Interviewer: The target is an SDR family oxidoreductase from Chloroflexota: MDIRHKVALITGAAKRVGRALALALAEDGCHVVVHYGRSEEAARQTVADIRAHGVRAWAVSADLGDEAALKTLVPFALQEGGRLDILINNASIFPPEDFLSADPDTWERVMRVNLKAPFLLSQAFARALPADRPGKIINLLDAVALRPQNHHFAYTISKAALASLTQATAHALAGRNIQVNGIALGAILPNINDDPALFERLAARIPAGRTGSPQDVVNAMRYLLRDADYVTGEIIRLDGGRHLV

The starting nanobody, numbered sequentially rather than by an antibody scheme, is: QVQLVESGGGLVQAGGSLRLSCAASGRISSNSIMGWFRRAPGKEREFVATINWSSGTTFYTDSVKGRFTISRDHAKNTVSLQMNSLRPEDTAVYYCAAKETDFFVLFPSQYDYWGQGTRVTVSA

A model of the two together, with the target as the first chain:
């Protein structure tokens, strides 16, 4: 669809991949609601940079693990933006627990943030969208959702479930002219606490011979938003072929 | 530094009205957001309403929209919550909160200053 003058809500948009997606929408003439958790200084910088492209932007802090706060995000976007056309479920948490060490309270929080929040936001988005308007939902997944592993066990399960949710939601919303797709990320940015040198060594294990970048994610998002109205329920693997080896 | 004191709580029958007031002592920065949160018995604090101190722009949780009105008074250094058409599910301790930011913050743990709370009981 033409995304100029549209309004997008991006969860976890203050920094990293979410910031890159928000800035790309701003370049394309889209207004952006920046959701963030605790990173207010990063959100302020991202909002300022979005506005520098000549579009409108707003920021809102909410805990995606808190259902009451979560329920306010779509109404907030509608109040401030006057409309809401694009939902990007990017926010997630990534606790380092294996199967035998996984804590039930952490499990519940991971499922609330990484799975339930995208579900409730997608439901609220679809209910609010006028029946004669097109809409787009993009879920940020992980390559581990399609090739599960023991590390970050609750996270891995949440992203696998989100892949299934993407397809089921796409089926449910196809008659509403709402496309629902996923981008399964490989190695795009180092984890916040990881040694950057270890991240660079991953390139040797990737058939493309390199890690990805936020720009690779931007390119996939632009395709799905602007040129992919016949694509729904699809998951694009953005991993340089890592899933083939 | 800001100190917040709530008043106006009490017992009211369903369909009734109450007006809560939050008096701030100390300087409220023009770059501040003020809000009301509530804690029902056995539940966590939840967002009710917020107002930008400078612009007067407001936002409400869905369950109170159209029934509650948040306002501020620069001269009196107060934030108020007019609560109309009260329901039993509005029964809670209501807290005033403040943060130095121009963003909307729906997250209780992100607010820097809190009042002690005022109890509102709505009987069926």
């Amino acid at each position: 669809m033409d995304i100029r003058h549209k309004v997008a809500l991006i969860t976890g948009a203050a920094k990293r991949v979410g910031r890159a997606l928000a800035l790309a929408l701003a370049e394309d003439g889209c207004h952006v609601v920046v959701h963030y958790g605790r990173s207010e200084e990063a959100a302020r910088q991202t909002v300022a940079d979005i506005r520098a492209h000549g579009v409108r932007a707003w920021a809102v802090s909410a805990d995606l693990g808190d259902e009451a706060a979560l329920k306010t995000l779509v109404p907030f976007a509608l109040q401030e933006g006057g409309r809401l056309d694009i939902l990007i479920n990017n926010a997630s948490i990534f606790p380092p627990e294996d199967f035998l060490s996984a804590d039930p309270d952490t499990w519940e929080r991971v499922m609330r943030v990484n799975l339930k929040a995208p579900f409730l936001l997608s439901q609220a988005f679809a209910r609010a969208l006028p029946a004669d308007r097109p809409g787009k939902i993009i879920n940020l997944l992980d390559a581990v959702a399609l090739r599960p592993q023991n590390h970050h066990f609750a996270y891995t399960i949440s992203k696998a479930a989100l892949a299934s949710l993407t397809q089921a939601t796409a089926h449910a919303l196809a008659g509403r002219n709402i496309q629902v797709n996923g981008i399964a990320l490989g190695a795009i940015l180092p984890n916040i606490n990881d040694d950057p040198a270890l991240f660079e060594r991953l390139a040797a294990r990737i058939p493309a011979g390199r890690t990805g970048s936020p720009q690779d994610v931007v390119n996939a998002m632009r395709y799905l938003l602007r040129d992919a109205d016949y694509v729904t329920g699809e998951i694009i693997r953005l991993d340089g072929g890592r899933h083939l080896v | 530094q800001v100190q917040l004191v709530e008043s106006g709580g009490g017992l009211v029958q369903a369909g009734g009205s109450l007006r809560l007031s939050c008096a701030a002592s100390g300087r409220i920065s023009s770059n501040s957001i003020m809000g009301w949160f509530r804690r029902a018995p056995g539940k966590e604090r939840e967002f009710v309403a917020t107002i930008n101190w400078s612009s007067g722009t407001t936002f409400y949780t869905d369950s109170v929209k159209g029934r509650f009105t948040i306002s501020r008074d620069h001269a009196k250094n107060t934030v108020s919550l007019q609560m109309n058409s009260l329901r039993p599910e509005d029964t809670a301790v209501y807290y005033c909160a403040a943060k130095e930011t121009d963003f909307f913050v729906l997250f209780p743990s992100q607010y820097d200053y809190w009042g002690q709370g005022t109890r509102v009981t709505v009987s069926a």

Where do they meet?

Designer: The binder's CDR3 loop pairs backbone to backbone with the target strand around Ser61 and reaches the helix bearing Glu40 and Arg44. CDR2 lies against another target helix, at Thr72, Pro75, Phe76 and Gln79. All structures and effects on binding here are computed, not measured.

Interviewer: What do valine in place of Thr101 and histidine in place of Gln110 do in CDR3?

Designer: Computed binding goes down. Binder Thr101 hydrogen-bonds to target Glu40 and Arg44, while binder Gln110 rests against target Arg38. Valine lacks threonine's hydroxyl, which may matter, but the variant has no reliable placement and neither mutation is isolated.

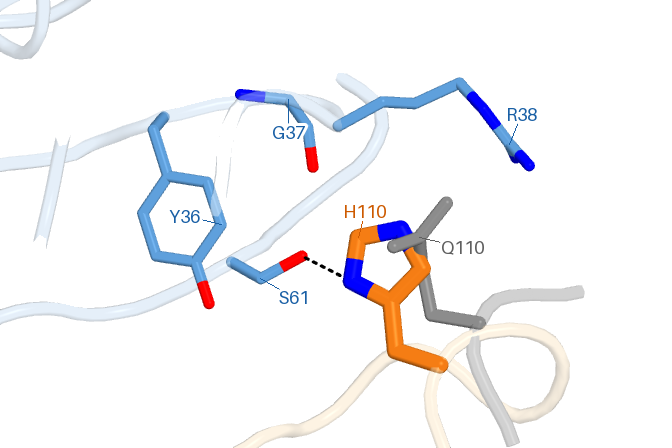
Histidine in place of Gln110 near target Gly37 and Arg38, with the old side chain gray, the new one orange and target residues blue. Dashes in these pictures mark polar contacts in a single prediction; the discussion ignores those that don't recur across predictions.

Interviewer: And proline in place of both Phe103 and Gln110?

Designer: The pair is predicted to impair binding. The binder's Phe103 ring nestles among target Tyr36, Glu40, Ala43, Arg44 and Ala59. The new contacts are uncertain, but proline offers less surface and could distort the loop.

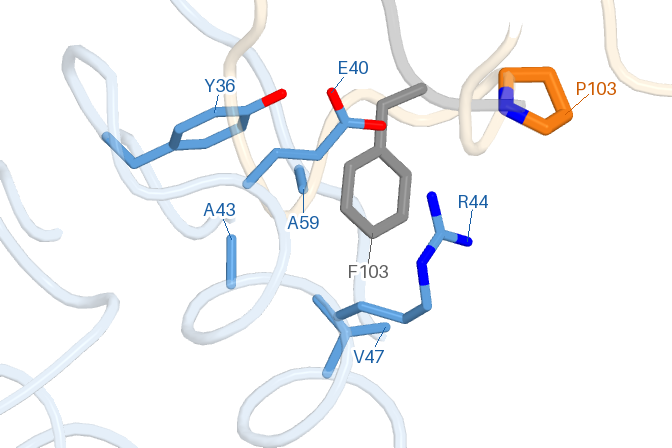
Proline in place of Phe103, overlaid on the earlier pose, near target Tyr36 and Arg44.

Interviewer: What about proline in place of Phe103 with lysine in place of Val105?

Designer: This is also disfavored by the calculation, and no clear binding mode emerges. Besides removing the ring, it puts a long, charged side chain where valine touches target Ser61. Either could contribute. The start remains the best design so far.

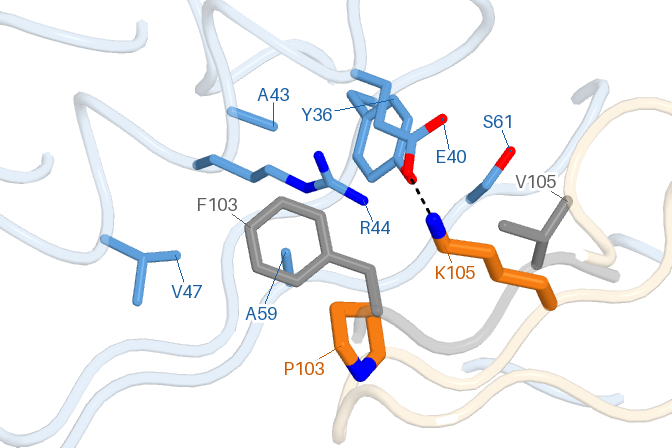
Proline in place of Phe103 and lysine in place of Val105, near target Tyr36, Arg44 and Ser61.

Interviewer: In CDR2, how do asparagine in place of Thr58 and methionine in place of Phe59 fare?

Designer: Computed binding goes up sharply, and both carry forward. Binder position 58 keeps its backbone hydrogen bond to target Gln79. Methionine retains the ring's contacts with target Thr72 and Phe76 but gives up Pro75 and Gln79. Meanwhile, binder Leu106 gains contact with target Ala62, Ala69 and Thr72. Flexible methionine may let CDR3 settle closer, though the credit belongs to the pair.

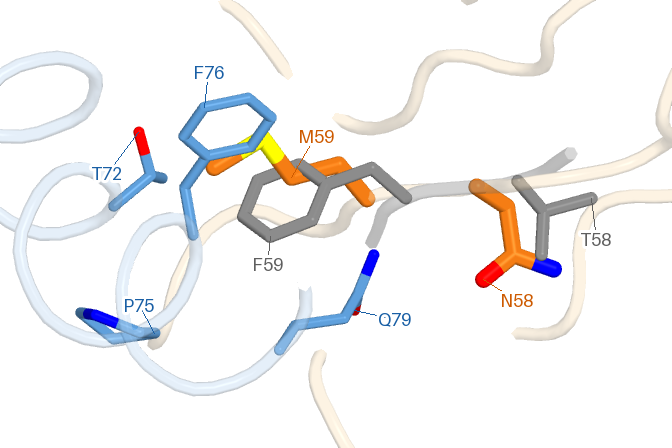
Asparagine in place of Thr58 and methionine in place of Phe59, near target Thr72, Phe76 and Gln79.

Interviewer: Suppose we add tryptophan in place of Thr101 and arginine in place of Leu106?

Designer: The predicted effect is strongly negative, with no dependable pose. Tryptophan replaces a small hydrogen-bonding partner of target Glu40 and Arg44 with a bulky ring system. Arginine brings charge to the largely nonpolar patch that leucine covers, target Val60, Ala62, Ala69 and Thr72. Both are plausible mismatches.

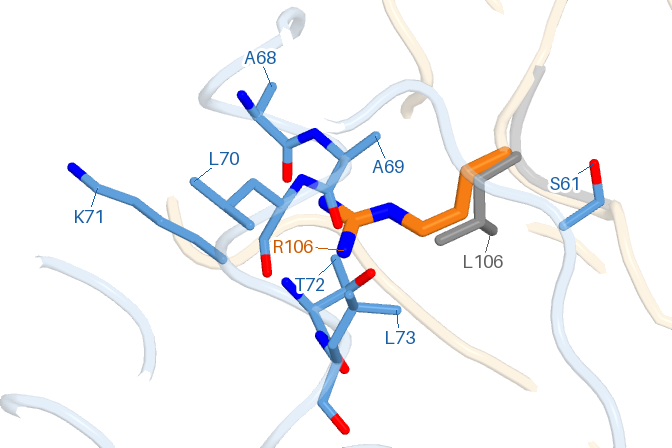
Arginine in place of Leu106, overlaid on the earlier pose, near target Ser61, Ala69 and Thr72.

Interviewer: What happens with asparagine in place of Met59 and isoleucine in place of Phe107?

Designer: They are predicted to improve binding, giving the best design so far. Asparagine only grazes target Phe76 and Gln79, so methionine's packing appears dispensable. Isoleucine keeps target Gly37, Arg38 and Ala62, trading Asp63 for Ser61. Binder Gln110 leaves target Arg38, but binder Phe104 gains a backbone hydrogen bond with target Ala59. Better strand pairing may explain the joint gain.

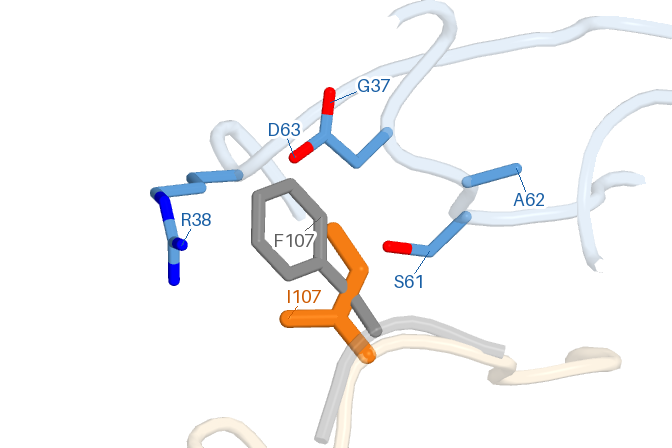
Isoleucine in place of Phe107, near target Gly37, Arg38, Ser61 and Ala62.

Interviewer: And phenylalanine in place of Leu106 with proline in place of Ile107?

Designer: That variant is expected to be a much weaker binder, and its position is unresolved. Binder Leu106 pairs with the backbone of target Ser61 and contacts Ala62 and Ala69. A ring might crowd that spot, while proline might bend the backbone and sacrifice isoleucine's packing around target Gly37.

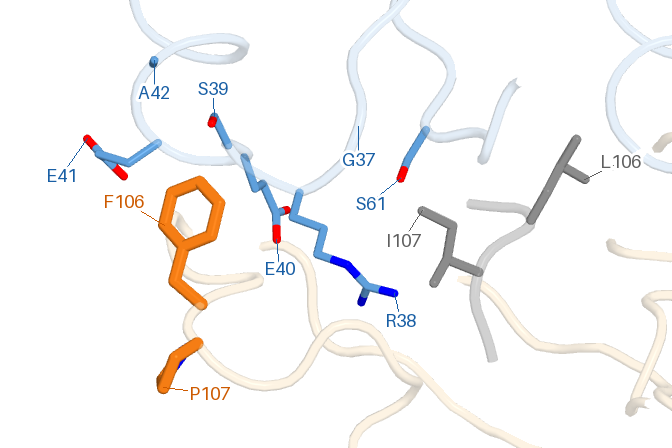
Phenylalanine in place of Leu106 and proline in place of Ile107, overlaid on the earlier pose, near target Gly37, Arg38 and Ser61.

Interviewer: What does phenylalanine in place of Asn52 do in CDR2?

Designer: The predicted effect is positive, and it joins the best design so far. Neither side chain touches the target consistently, and target Glu40 loses its hydrogen bond to binder Thr101 and its packing with binder Phe103. The contacts don't explain this gain.

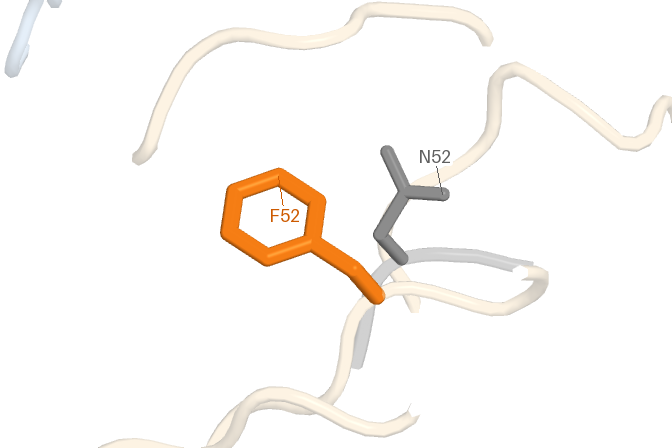
Phenylalanine in place of Asn52, with no target residue close enough to draw.

Interviewer: How about leucine in place of Phe103 and histidine in place of Phe104?

Designer: Computed binding goes down steeply, leaving no trustworthy pose. In the best design so far, binder Phe103 contacts target Tyr36, Ala43, Arg44, Val47 and Ala59, while binder Phe104 covers target Val60, Thr72 and Phe76. Leucine lacks the flat ring and histidine is more polar, so either may suit these surfaces poorly.

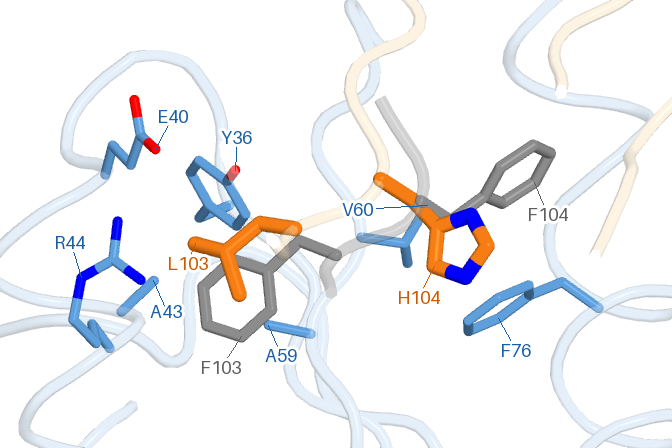
Leucine in place of Phe103 and histidine in place of Phe104, near target Tyr36, Val60 and Phe76.

Interviewer: And alanine in place of Phe103, alone?

Designer: It is heavily disfavored by the calculation. The variant cannot be placed reliably, but a methyl group presumably leaves much of the space between target Tyr36 and Val47 empty. This single mutation shows that the ring matters to the prediction independently.

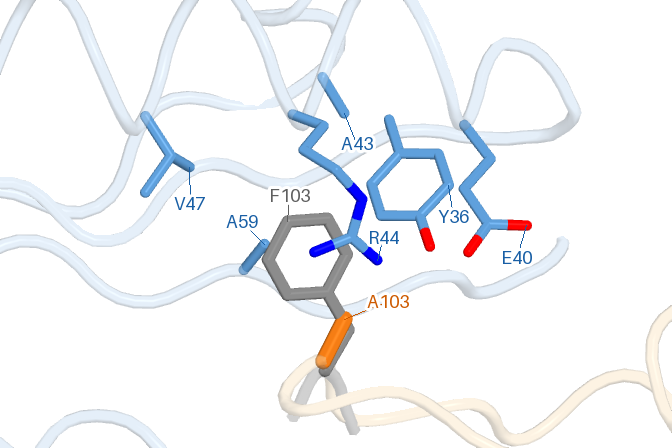
Alanine in place of Phe103, overlaid on the earlier pose, near target Tyr36, Ala43 and Val47.

Interviewer: What of glutamate in place of Asp102?

Designer: Computed binding stays about level, so aspartate is retained. The salt bridge moves from target Arg44 to Arg51. The longer acid seems to exchange one charge pairing for a comparable one.

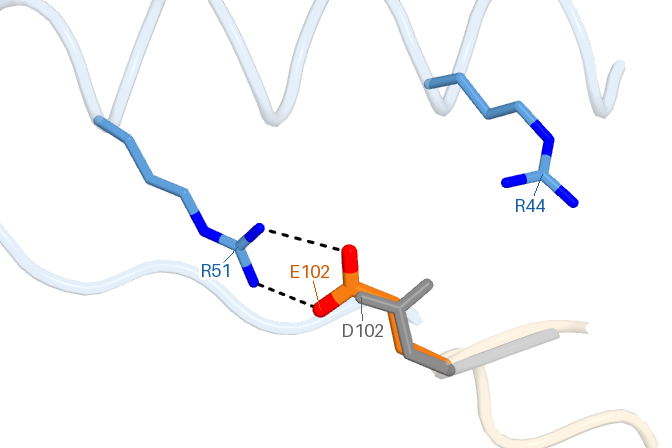
Glutamate in place of Asp102, near target Arg44 and Arg51.

Interviewer: How does threonine in place of Phe104 fare?

Designer: It is predicted to impair binding severely, and the new contacts are unclear. Threonine could in principle keep the backbone bonds to target Ala59 and Ser61, but is probably too small and polar to replace the ring against Val60, Thr72 and Phe76.

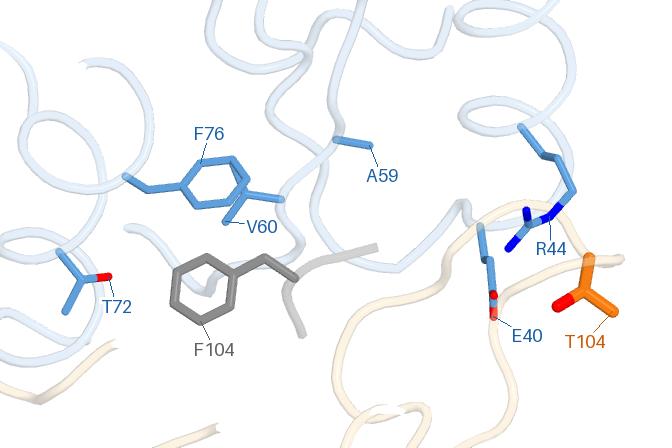
Threonine in place of Phe104, overlaid on the earlier pose, near target Val60, Thr72 and Phe76.

Interviewer: And histidine in place of Asn58 with threonine in place of Val105?

Designer: The predicted effect is strongly negative, without a settled pose. Binder Asn58 makes a backbone hydrogen bond to target Gln79, and binder Val105 only brushes target Tyr36 and Ser61. Those contacts don't account for so large a loss or reveal which mutation causes it.

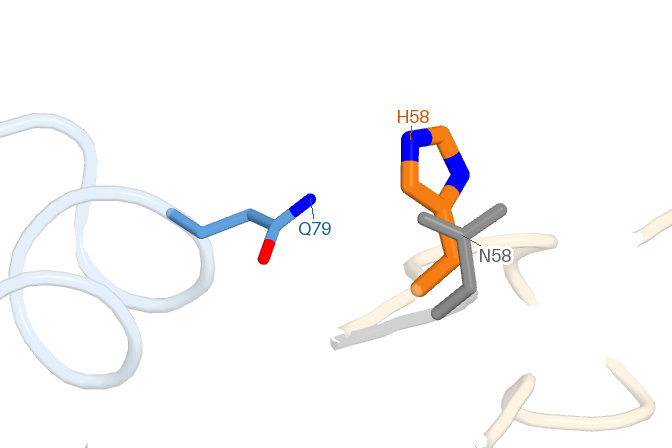
Histidine in place of Asn58, near target Gln79.

Interviewer: What about arginine in place of Phe104?

Designer: Computed binding goes far down. Arginine keeps the backbone bonds to target Ala59 and Ser61 and still touches Val60 and Phe76, but loses Thr72. Elsewhere, binder Asn58, Leu106 and Gln110 lose contacts with target Gln79, Ala62 and Gly37, respectively. Strand pairing apparently cannot compensate for a charged side chain on this mostly nonpolar surface.

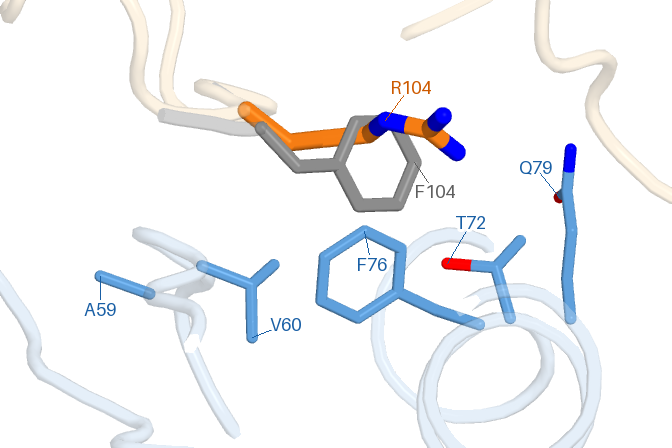
Arginine in place of Phe104, near target Val60, Thr72 and Phe76.

Interviewer: And valine in place of Phe103 with tyrosine in place of Phe104?

Designer: This is expected to be a far weaker binder, with no convincing placement. Valine probably underfills the space beside target Tyr36, and tyrosine adds a hydroxyl to the ring that meets target Phe76. Since the mutations come together, tyrosine's own effect is unknown.

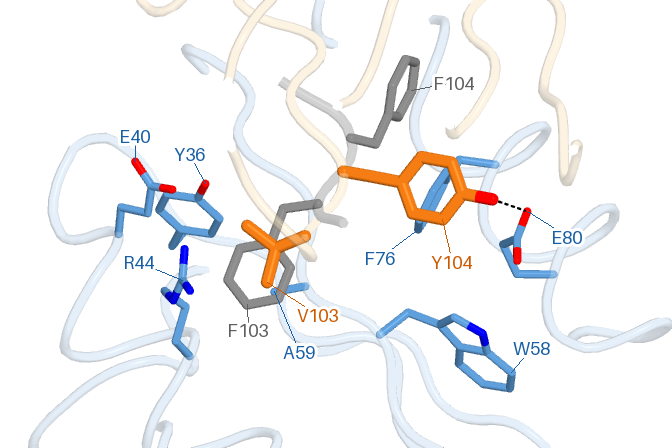
Valine in place of Phe103 and tyrosine in place of Phe104, near target Tyr36, Arg44 and Phe76.

Interviewer: Which design is best overall?

Designer: The one with phenylalanine in place of Asn52, asparagine in place of both Thr58 and Phe59, and isoleucine in place of Phe107. It is expected to be a far stronger binder than the start, and its interface is modelled with confidence.

Its sequence is: QVQLVESGGGLVQAGGSLRLSCAASGRISSNSIMGWFRRAPGKEREFVATIFWSSGTNNYTDSVKGRFTISRDHAKNTVSLQMNSLRPEDTAVYYCAAKETDFFVLIPSQYDYWGQGTRVTVSA

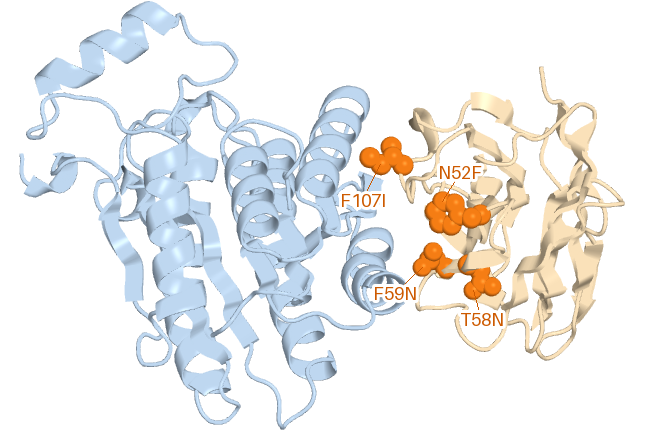
The final complex, with the target pale blue, the binder pale orange and side chains that differ from the start as orange spheres.

Interviewer: So what does this target want from a binder?

Designer: The predictions favor a CDR3 whose backbone at positions 104 and 106 pairs with the target strand at Ala59 and Ser61, surrounded by hydrophobic side chains. That means binder Phe103 beside target Tyr36 and Val47, Phe104 against target Val60 and Phe76, Leu106 over target Ala62 and Ala69, and Ile107 by target Gly37.

Polar contacts complete the site: binder Lys99 pairs with target Glu40, binder Thr101 and Asp102 engage target Arg44, and binder Gln110 hydrogen-bonds to target Gly37 and Ser61. Either acid serves at position 102. In CDR2, the favored design has Asn58 bonded to target Gln79, needs no ring at 59, and benefits from Phe52 for unclear reasons.

The predictions argue most clearly against shrinking binder Phe103 or putting a small polar or charged residue in place of Phe104. Prolines in CDR3, and charge or extra bulk at 106, also look unfavorable, though that evidence comes only from paired mutations.